# Mutating a minibinder against a phosphopantetheine-binding protein

The target is a phosphopantetheine-binding protein from Eubacteriales.

Target sequence: MLNDDKKCEVTESCQLSTTEQELIKIWGEDQIFDSDAIQVNDNFFELGGNSIIAIKIIVRIKTYFGIALSPKILFEAPTVAELATVVDRLIGPSDNLNKDEVREEFEI

Starting binder: SDDETIALERVVEVAENRGDIEKSASLLRDLKEENPKAYELAVEIKDDLPEFDKEISDVLDKAIKIVNS

In silico complex, binder last:
């Protein structure tokens, strides 16, 4: 029986950010991955990701969050947790500087 | 930007039609005529595809060459 407060970073009983929750839904929709339980630290490539899947994820991110990302972002941020950090910088701005910096590196 | 969304969606259509190079070239030709900026973005997306999925990258490259010929 585990009682560590840091165990919550994995699945079900963990408190996920709004962005992480939506990315998990996107990754688990419509046979994008053949998995019912996407975890925030699951690696896109280990789940069986490929070029078509990467592009579908990027399109859904554009639909939901209103930002366009290059498919290569999944080489740099291959987990939901890492991708959510990128998305948050683009949509949750307290400052324009962070948005411009991320936009130059990862946005198309 | 709508150009980015259009480019991504057209690349998916090309990938879905990868067994038909004439259809793939037509999709890209239509894109280039309708939205040249989105066409340029689609070419950049081709270069960003994961290397382990070279079939899609090769189809896009071949279709682009047909459009430019």
């Amino acid at each position: 029986m585990l009682n560590d407060d840091k165990k919550c970073e994995v699945t079900e009983s963990c408190q996920l950010s709004t962005t992480e929750q939506e990315l998990i839904k996107i990754w688990g929709e419509d046979q994008i991955f053949d998995s019912d339980a996407i975890q925030v630290n699951d690696n896109f490539f280990e789940l069986g990701g490929n070029s078509i899947i990467a592009i579908k994820i990027i399109v859904r991110i554009k639909t939901y969050f209103g930002i366009a990302l290059s498919p290569k972002i999944l080489f740099e941020a291959p987990t939901v947790a890492e991708l959510a950090t990128v998305v948050d910088r683009l949509i949750g701005p307290s400052d324009n500087l962070n948005k411009d910096e991320v936009r130059e590196e990862f946005e198309i | 930007s709508d150009d980015e969304t259009i480019a991504l969606e057209r690349v998916v259509e090309v990938a879905e039609n990868r067994g038909d190079i004439e259809k793939s070239a037509s999709l890209l030709r239509d894109l280039k005529e309708e939205n040249p900026k989105a066409y340029e973005l689609a070419v950049e997306i081709k270069d960003d595809l994961p290397e382990f999925d070279k079939e899609i990258s090769d189809v896009l490259d071949k279709a682009i060459k047909i459009v430019n010929s």

All structures and binding effects here, however plausible, are computed predictions rather than measurements.

## The binder's C-terminus and first helix

The binder is first altered by S69A, and its predicted grip on the target stays about as it was. Neither serine nor alanine makes steady contact from this last position in the chain. The starting binder remains the parent sequence, the best design so far, on which each variant is built.

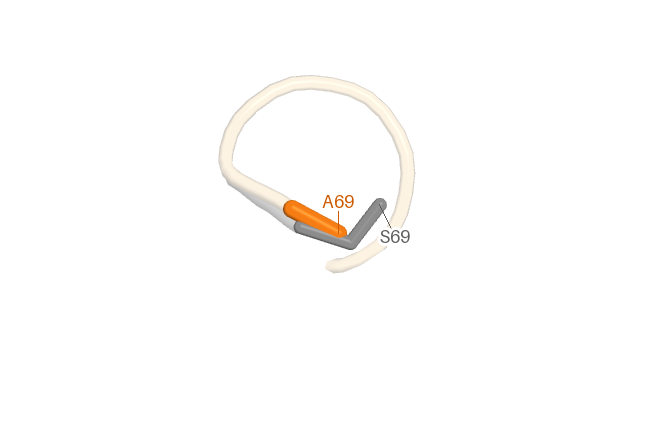
S69A, with no target residue near enough to draw; close-ups show old side chains in gray, new ones in orange and target residues in blue. Throughout, dashed lines are the polar contacts of just the one model drawn; a bond that most other predictions lack is treated as absent in the text.

In predicted binding, the E9M variant is essentially unchanged. E9, in helix 1, only grazes target V59, whereas the nonpolar methionine packs against it. Binder E4 also gains a salt bridge with target K62, but binder L8 loses target I58, so the changes may cancel. The mutation is not kept.

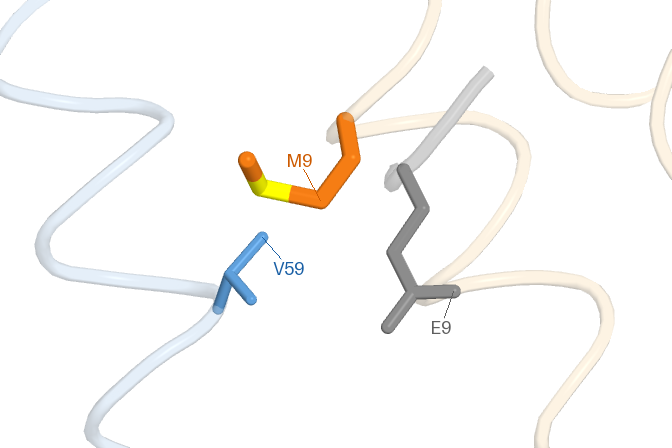
E9M beside target V59.

## Helix 3, its adjoining loop and the rim

The modelled interaction of the E4A+V11R+D48N variant loses strength against the parent sequence. In the parent's helix 1, E4 rests on target A68 and I108, and V11 on target I55. D48, in helix 3, hydrogen-bonds to target S70 and lies against target K72. The variant has no reliable placement. Removing a negative charge near target E107 might help, but putting arginine against an isoleucine or neutralizing D48 could cost more.

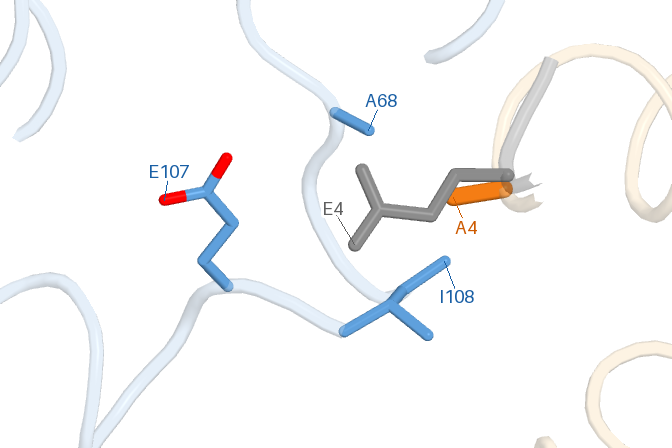
E4A overlaid on the parent's pose, near target A68, E107 and I108.

With E4D+I45M+D53L, the predicted hold on the target loosens. The parent's I45, in helix 3, packs against target I108, and its loop residue D53 hydrogen-bonds to target S51, backbone included. Leucine's side chain cannot make such bonds, while aspartate shortens the reach of position 4. The variant's pose is too uncertain to show which change matters.

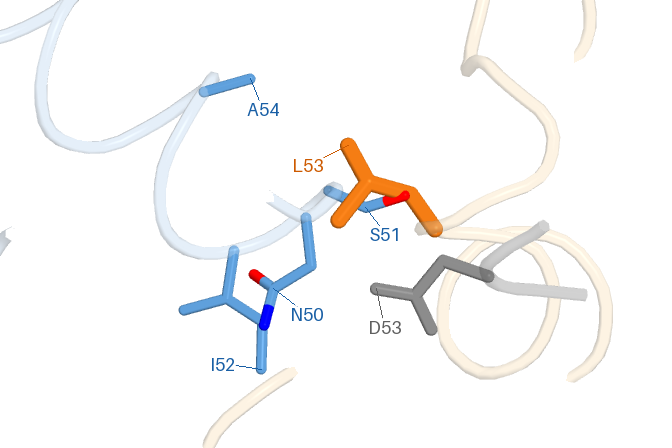
D53L overlaid on the parent's pose, near target N50, S51, I52 and A54.

Next come S1R+R18I, which leave the predicted grip much as it was. Both original loop residues merely brush the target, S1 at K62 and R18 at I52, and neither replacement makes lasting contact. Binder E16 gains packing on target K56, while the L8 contact with target I58 and the D48 bond to target S70 disappear. The parent sequence stays.

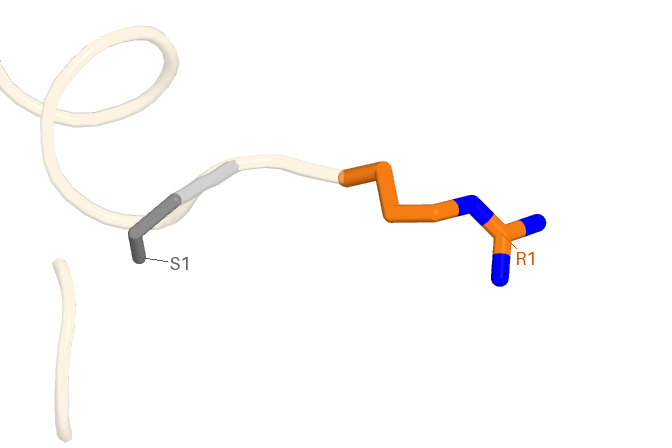
S1R, with the old binder overlaid on the new pose and no target residue near enough to draw.

Binding by the R18I+P50N+D53Q variant is predicted to be impaired. No dependable pose emerges. R18I was tolerated alongside S1R, which points toward the other mutations. P50, in helix 3, has no steady target contact but may shape the backbone, and glutamine is longer than D53 and lacks its charge, so it may bond poorly to target S51.

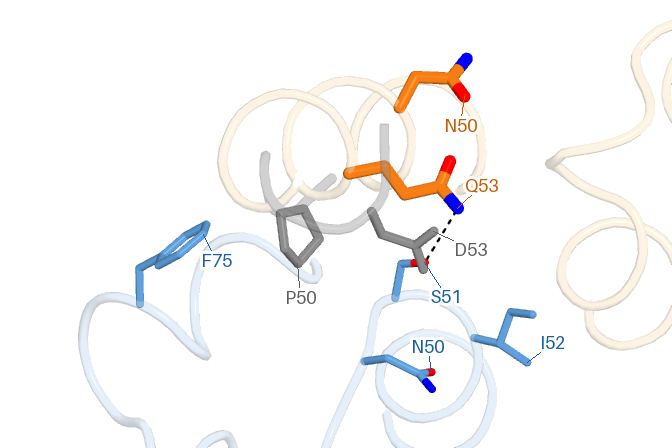
D53Q and P50N near target N50, S51, I52 and F75.

The F52Y+D53L variant makes a weaker computed interaction than the parent sequence. Binder F52, in the loop after helix 3, packs on target F45 and N50. Tyrosine adds a hydroxyl to that ring, while leucine removes the carboxylate that bonds to target S51. The complex cannot be modelled with confidence, and this pair alone cannot separate the effects.

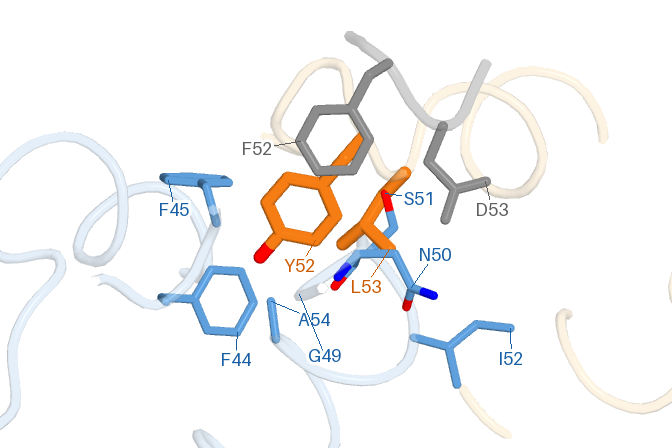
F52Y and D53L overlaid on the parent's pose, near target F44, F45, N50 and S51.

With R18K+D48V, the hold is expected to loosen. Lysine preserves the charge at a marginal position. Valine is the more suspect change, since it cannot hydrogen-bond to target S70 or complement the charge of target K72. That remains an inference, as the variant's placement is uncertain.

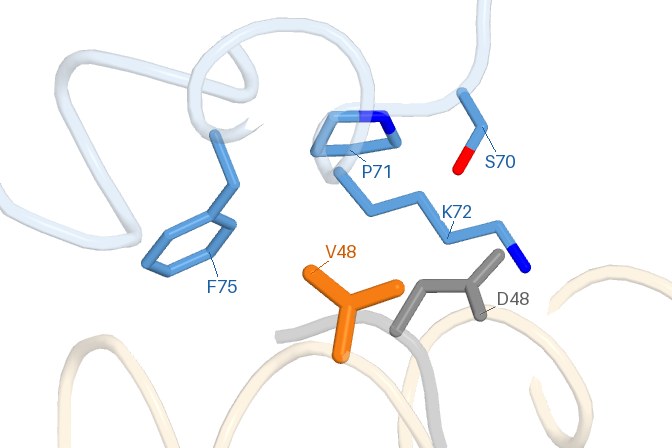
D48V near target S70, P71, K72 and F75.

Altering the binder by I45A+P50D+D53Q also loosens its predicted grip. Alanine is probably too short to reach target I108 as I45 does, and the partner of target S51 is again replaced, along with the proline. Without a trustworthy pose, no single mutation can be blamed.

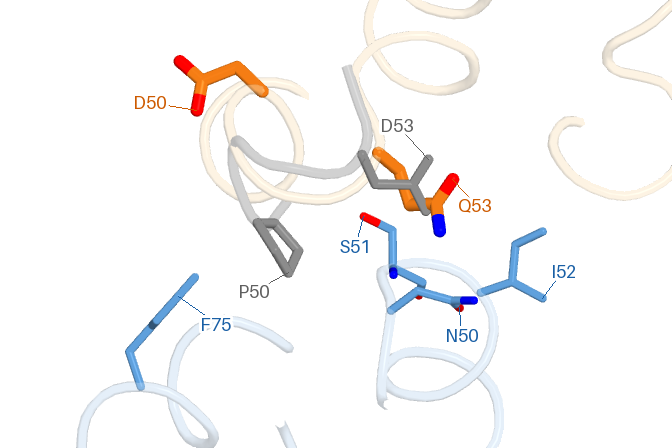
D53Q and P50D overlaid on the parent's pose, near target N50, S51, I52 and F75.

The E9F variant is impaired in predicted binding. Losing the glancing contact of E9 with target V59 hardly explains this, and the model settles on no clear pose. Since flexible methionine was tolerated here, a bulky, rigid ring may fit less easily.

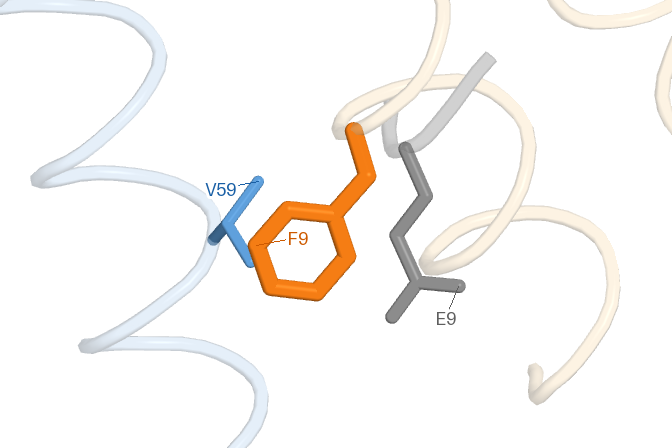
E9F beside target V59.

The modelled interaction of E9N+R18Y+D53L loses strength against the parent sequence. Its pose, too, is unresolved. E9 and R18 only skim target V59 and I52, so the likelier cause is losing the D53 hydrogen bonds to target S51. Every variant replacing D53 has fared worse, though always with other mutations present.

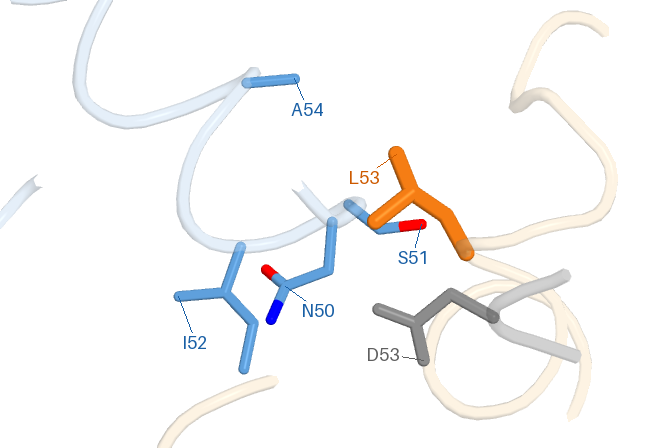
D53L overlaid on the parent's pose, near target N50, S51, I52 and A54.

## The loop at position 52

With F52Y alone, the predicted hold tightens. Tyrosine retains the contacts with target F45 and N50 and adds target F44, S51, A54, P71 and F75. It also hydrogen-bonds to the backbone of target P71. A ring with a polar tip appears to suit this aromatic patch, where a backbone group is available for bonding.

This variant becomes the parent sequence. It differs from F52Y+D53L only at position 53, so leucine there is harmful, at least beside tyrosine.

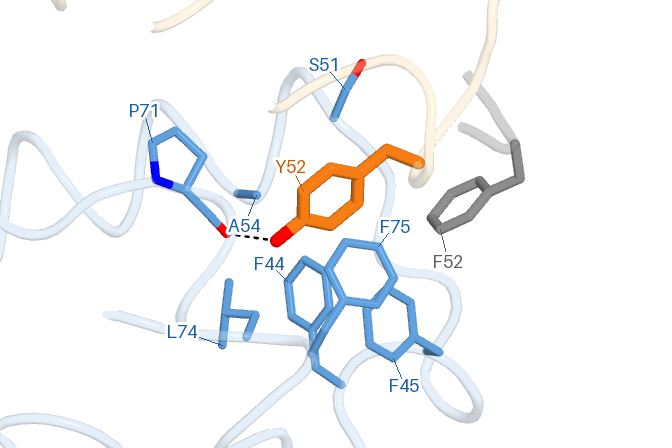
F52Y, with the old binder overlaid on the new pose, among target F44, F45, P71 and F75.

The new parent sequence is altered by E16A+Y52N, and its predicted grip is greatly loosened. Alanine removes the salt bridge from E16, in helix 1, to target K56. Asparagine can form hydrogen bonds but lacks the broad ring that packs among the target's phenylalanines. No credible pose remains, and either loss could contribute.

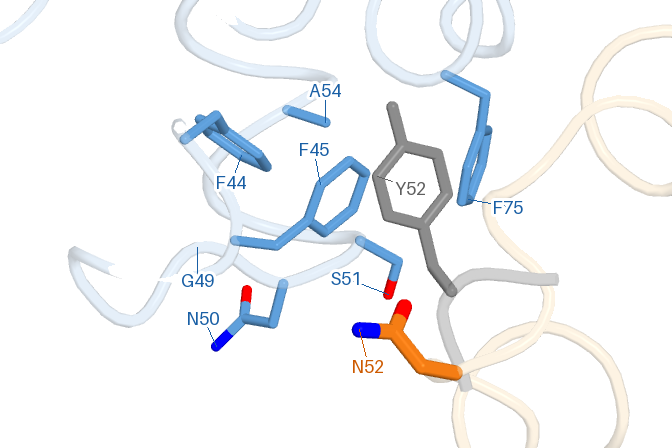
Y52N overlaid on the parent's pose, near target F44, F45, N50 and F75.

## The faces of helices 1 and 3

Predicted binding is impaired in the L8K+D48S+E51V variant. Binder L8 sits against target I58, V59 and I108. Lysine keeps I58 and V59, reaches target I55 and bonds to the backbone of target L69, but loses I108 and brings a charge into a nonpolar patch, which is probably costly. Serine at 48 gives up target S70 and K72, and valine at loop position 51 loses the contact E51 made with target F75. The parent sequence stays.

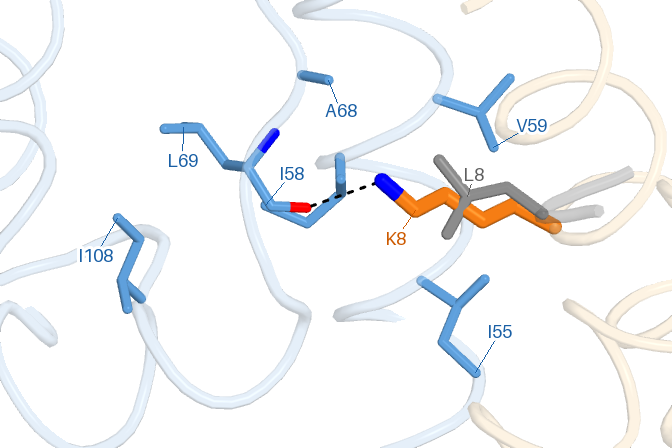
L8K among target I55, I58, V59, L69 and I108.

The computed interaction of L49F+I56Y is weaker than that of the parent sequence. In helix 3, phenylalanine extends the contact of L49 with target I55 to target S51, P71 and F75. In helix 4, however, I56 packed on target I52, whereas tyrosine only brushes target I55. Binder E4, L8 and Y52 lose target A68, I58 and A54 respectively, although L8 gains target P71. The larger rings may shift the binder out of its fit.

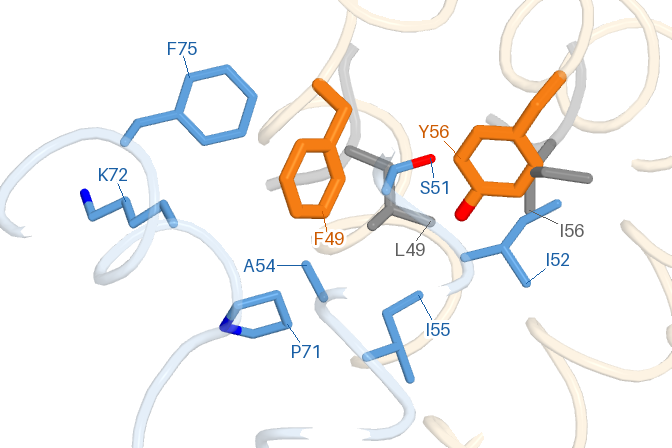
L49F and I56Y near target S51, I52, I55, P71 and F75.

With L41Y+E44K, the modelled hold tightens. Neither original residue in helix 3 makes steady target contact, but both replacements pack on target I108, the last residue of its chain. Swapping a negative charge for a positive one may also suit this acidic tail, although no salt bridge appears. Binder L49 gains target P71, while D53 loses its hydrogen bonds to target S51. Both mutations enter the parent sequence, their separate contributions unknown.

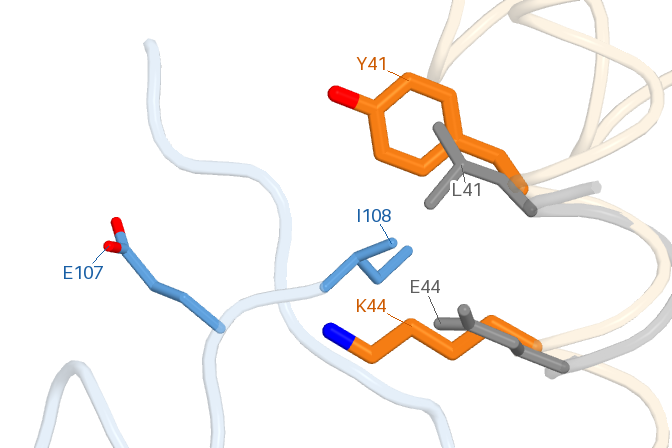
L41Y and E44K beside target E107 and I108.

The binder is then altered by V12A+S24Q+P50K, which greatly tightens its predicted grip. In helix 1, V12 touched target I55 and K56, and alanine keeps only I55. Positions 24, in helix 2, and 50 make no steady contact before or after. Elsewhere, binder E4 gains target I108, L8 gains target P71 and E16 gains target I52. Binder L49 leaves target P71, and Y52 leaves target F45 and N50.

A smaller residue at 12 may let helix 1 settle closer, and replacing proline may relax helix 3, but the contacts do not establish a cause. All three mutations are kept.

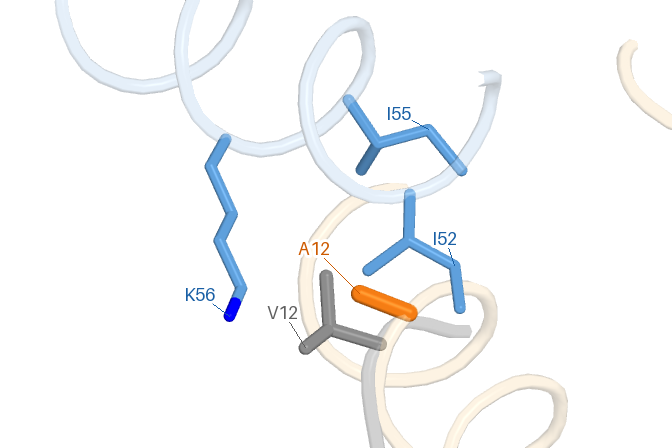
V12A near target I52, I55 and K56.

## What the target wants from a binder

The best design carries V12A+S24Q+L41Y+E44K+P50K+F52Y. It is predicted to bind far better than the starting binder, with a confidently modelled interface.

Final binder: SDDETIALERVAEVAENRGDIEKQASLLRDLKEENPKAYEYAVKIKDDLKEYDKEISDVLDKAIKIVNS

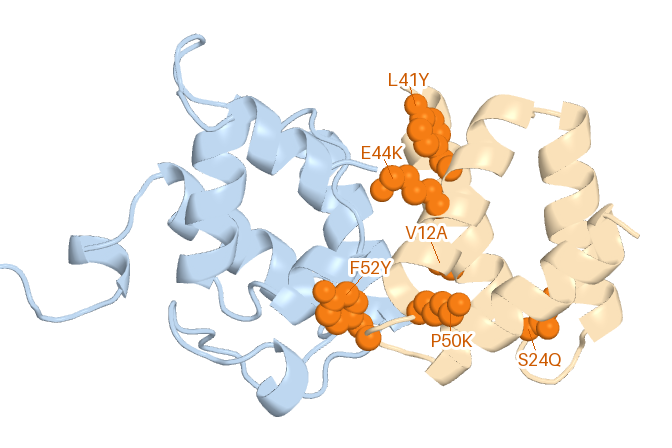
The final complex, with the target in pale blue, the binder in pale orange and side chains that differ from the start as orange spheres.

The predictions favor nonpolar side chains along binder helix 1: L8 against target I55, I58, V59, P71 and I108, with small A12 and A15 against target I55 and I52 respectively. From helix 3, Y41, K44 and I45 offer a ring and long carbon chains to target I108.

At position 52 they favor tyrosine, the only mutation that improves predicted binding when tested alone. In the final model it packs on target K72, F75 and E76 and hydrogen-bonds to E76, so its exact partners depend on the rest of the design.

Polar residues complete the modelled interface. Binder E16 pairs with target K56, D48 bonds to target S70, D53 again bonds to target S51, and T5 and the backbone of S1 bond to target K62.

The predictions argue most directly against phenylalanine at 9 and leucine at 53. With less certainty, because the mutations came in groups, they also discourage replacing D48, placing a positive charge at 8 or 11, removing E16 and the ring at 52, and adding rings at both 49 and 56.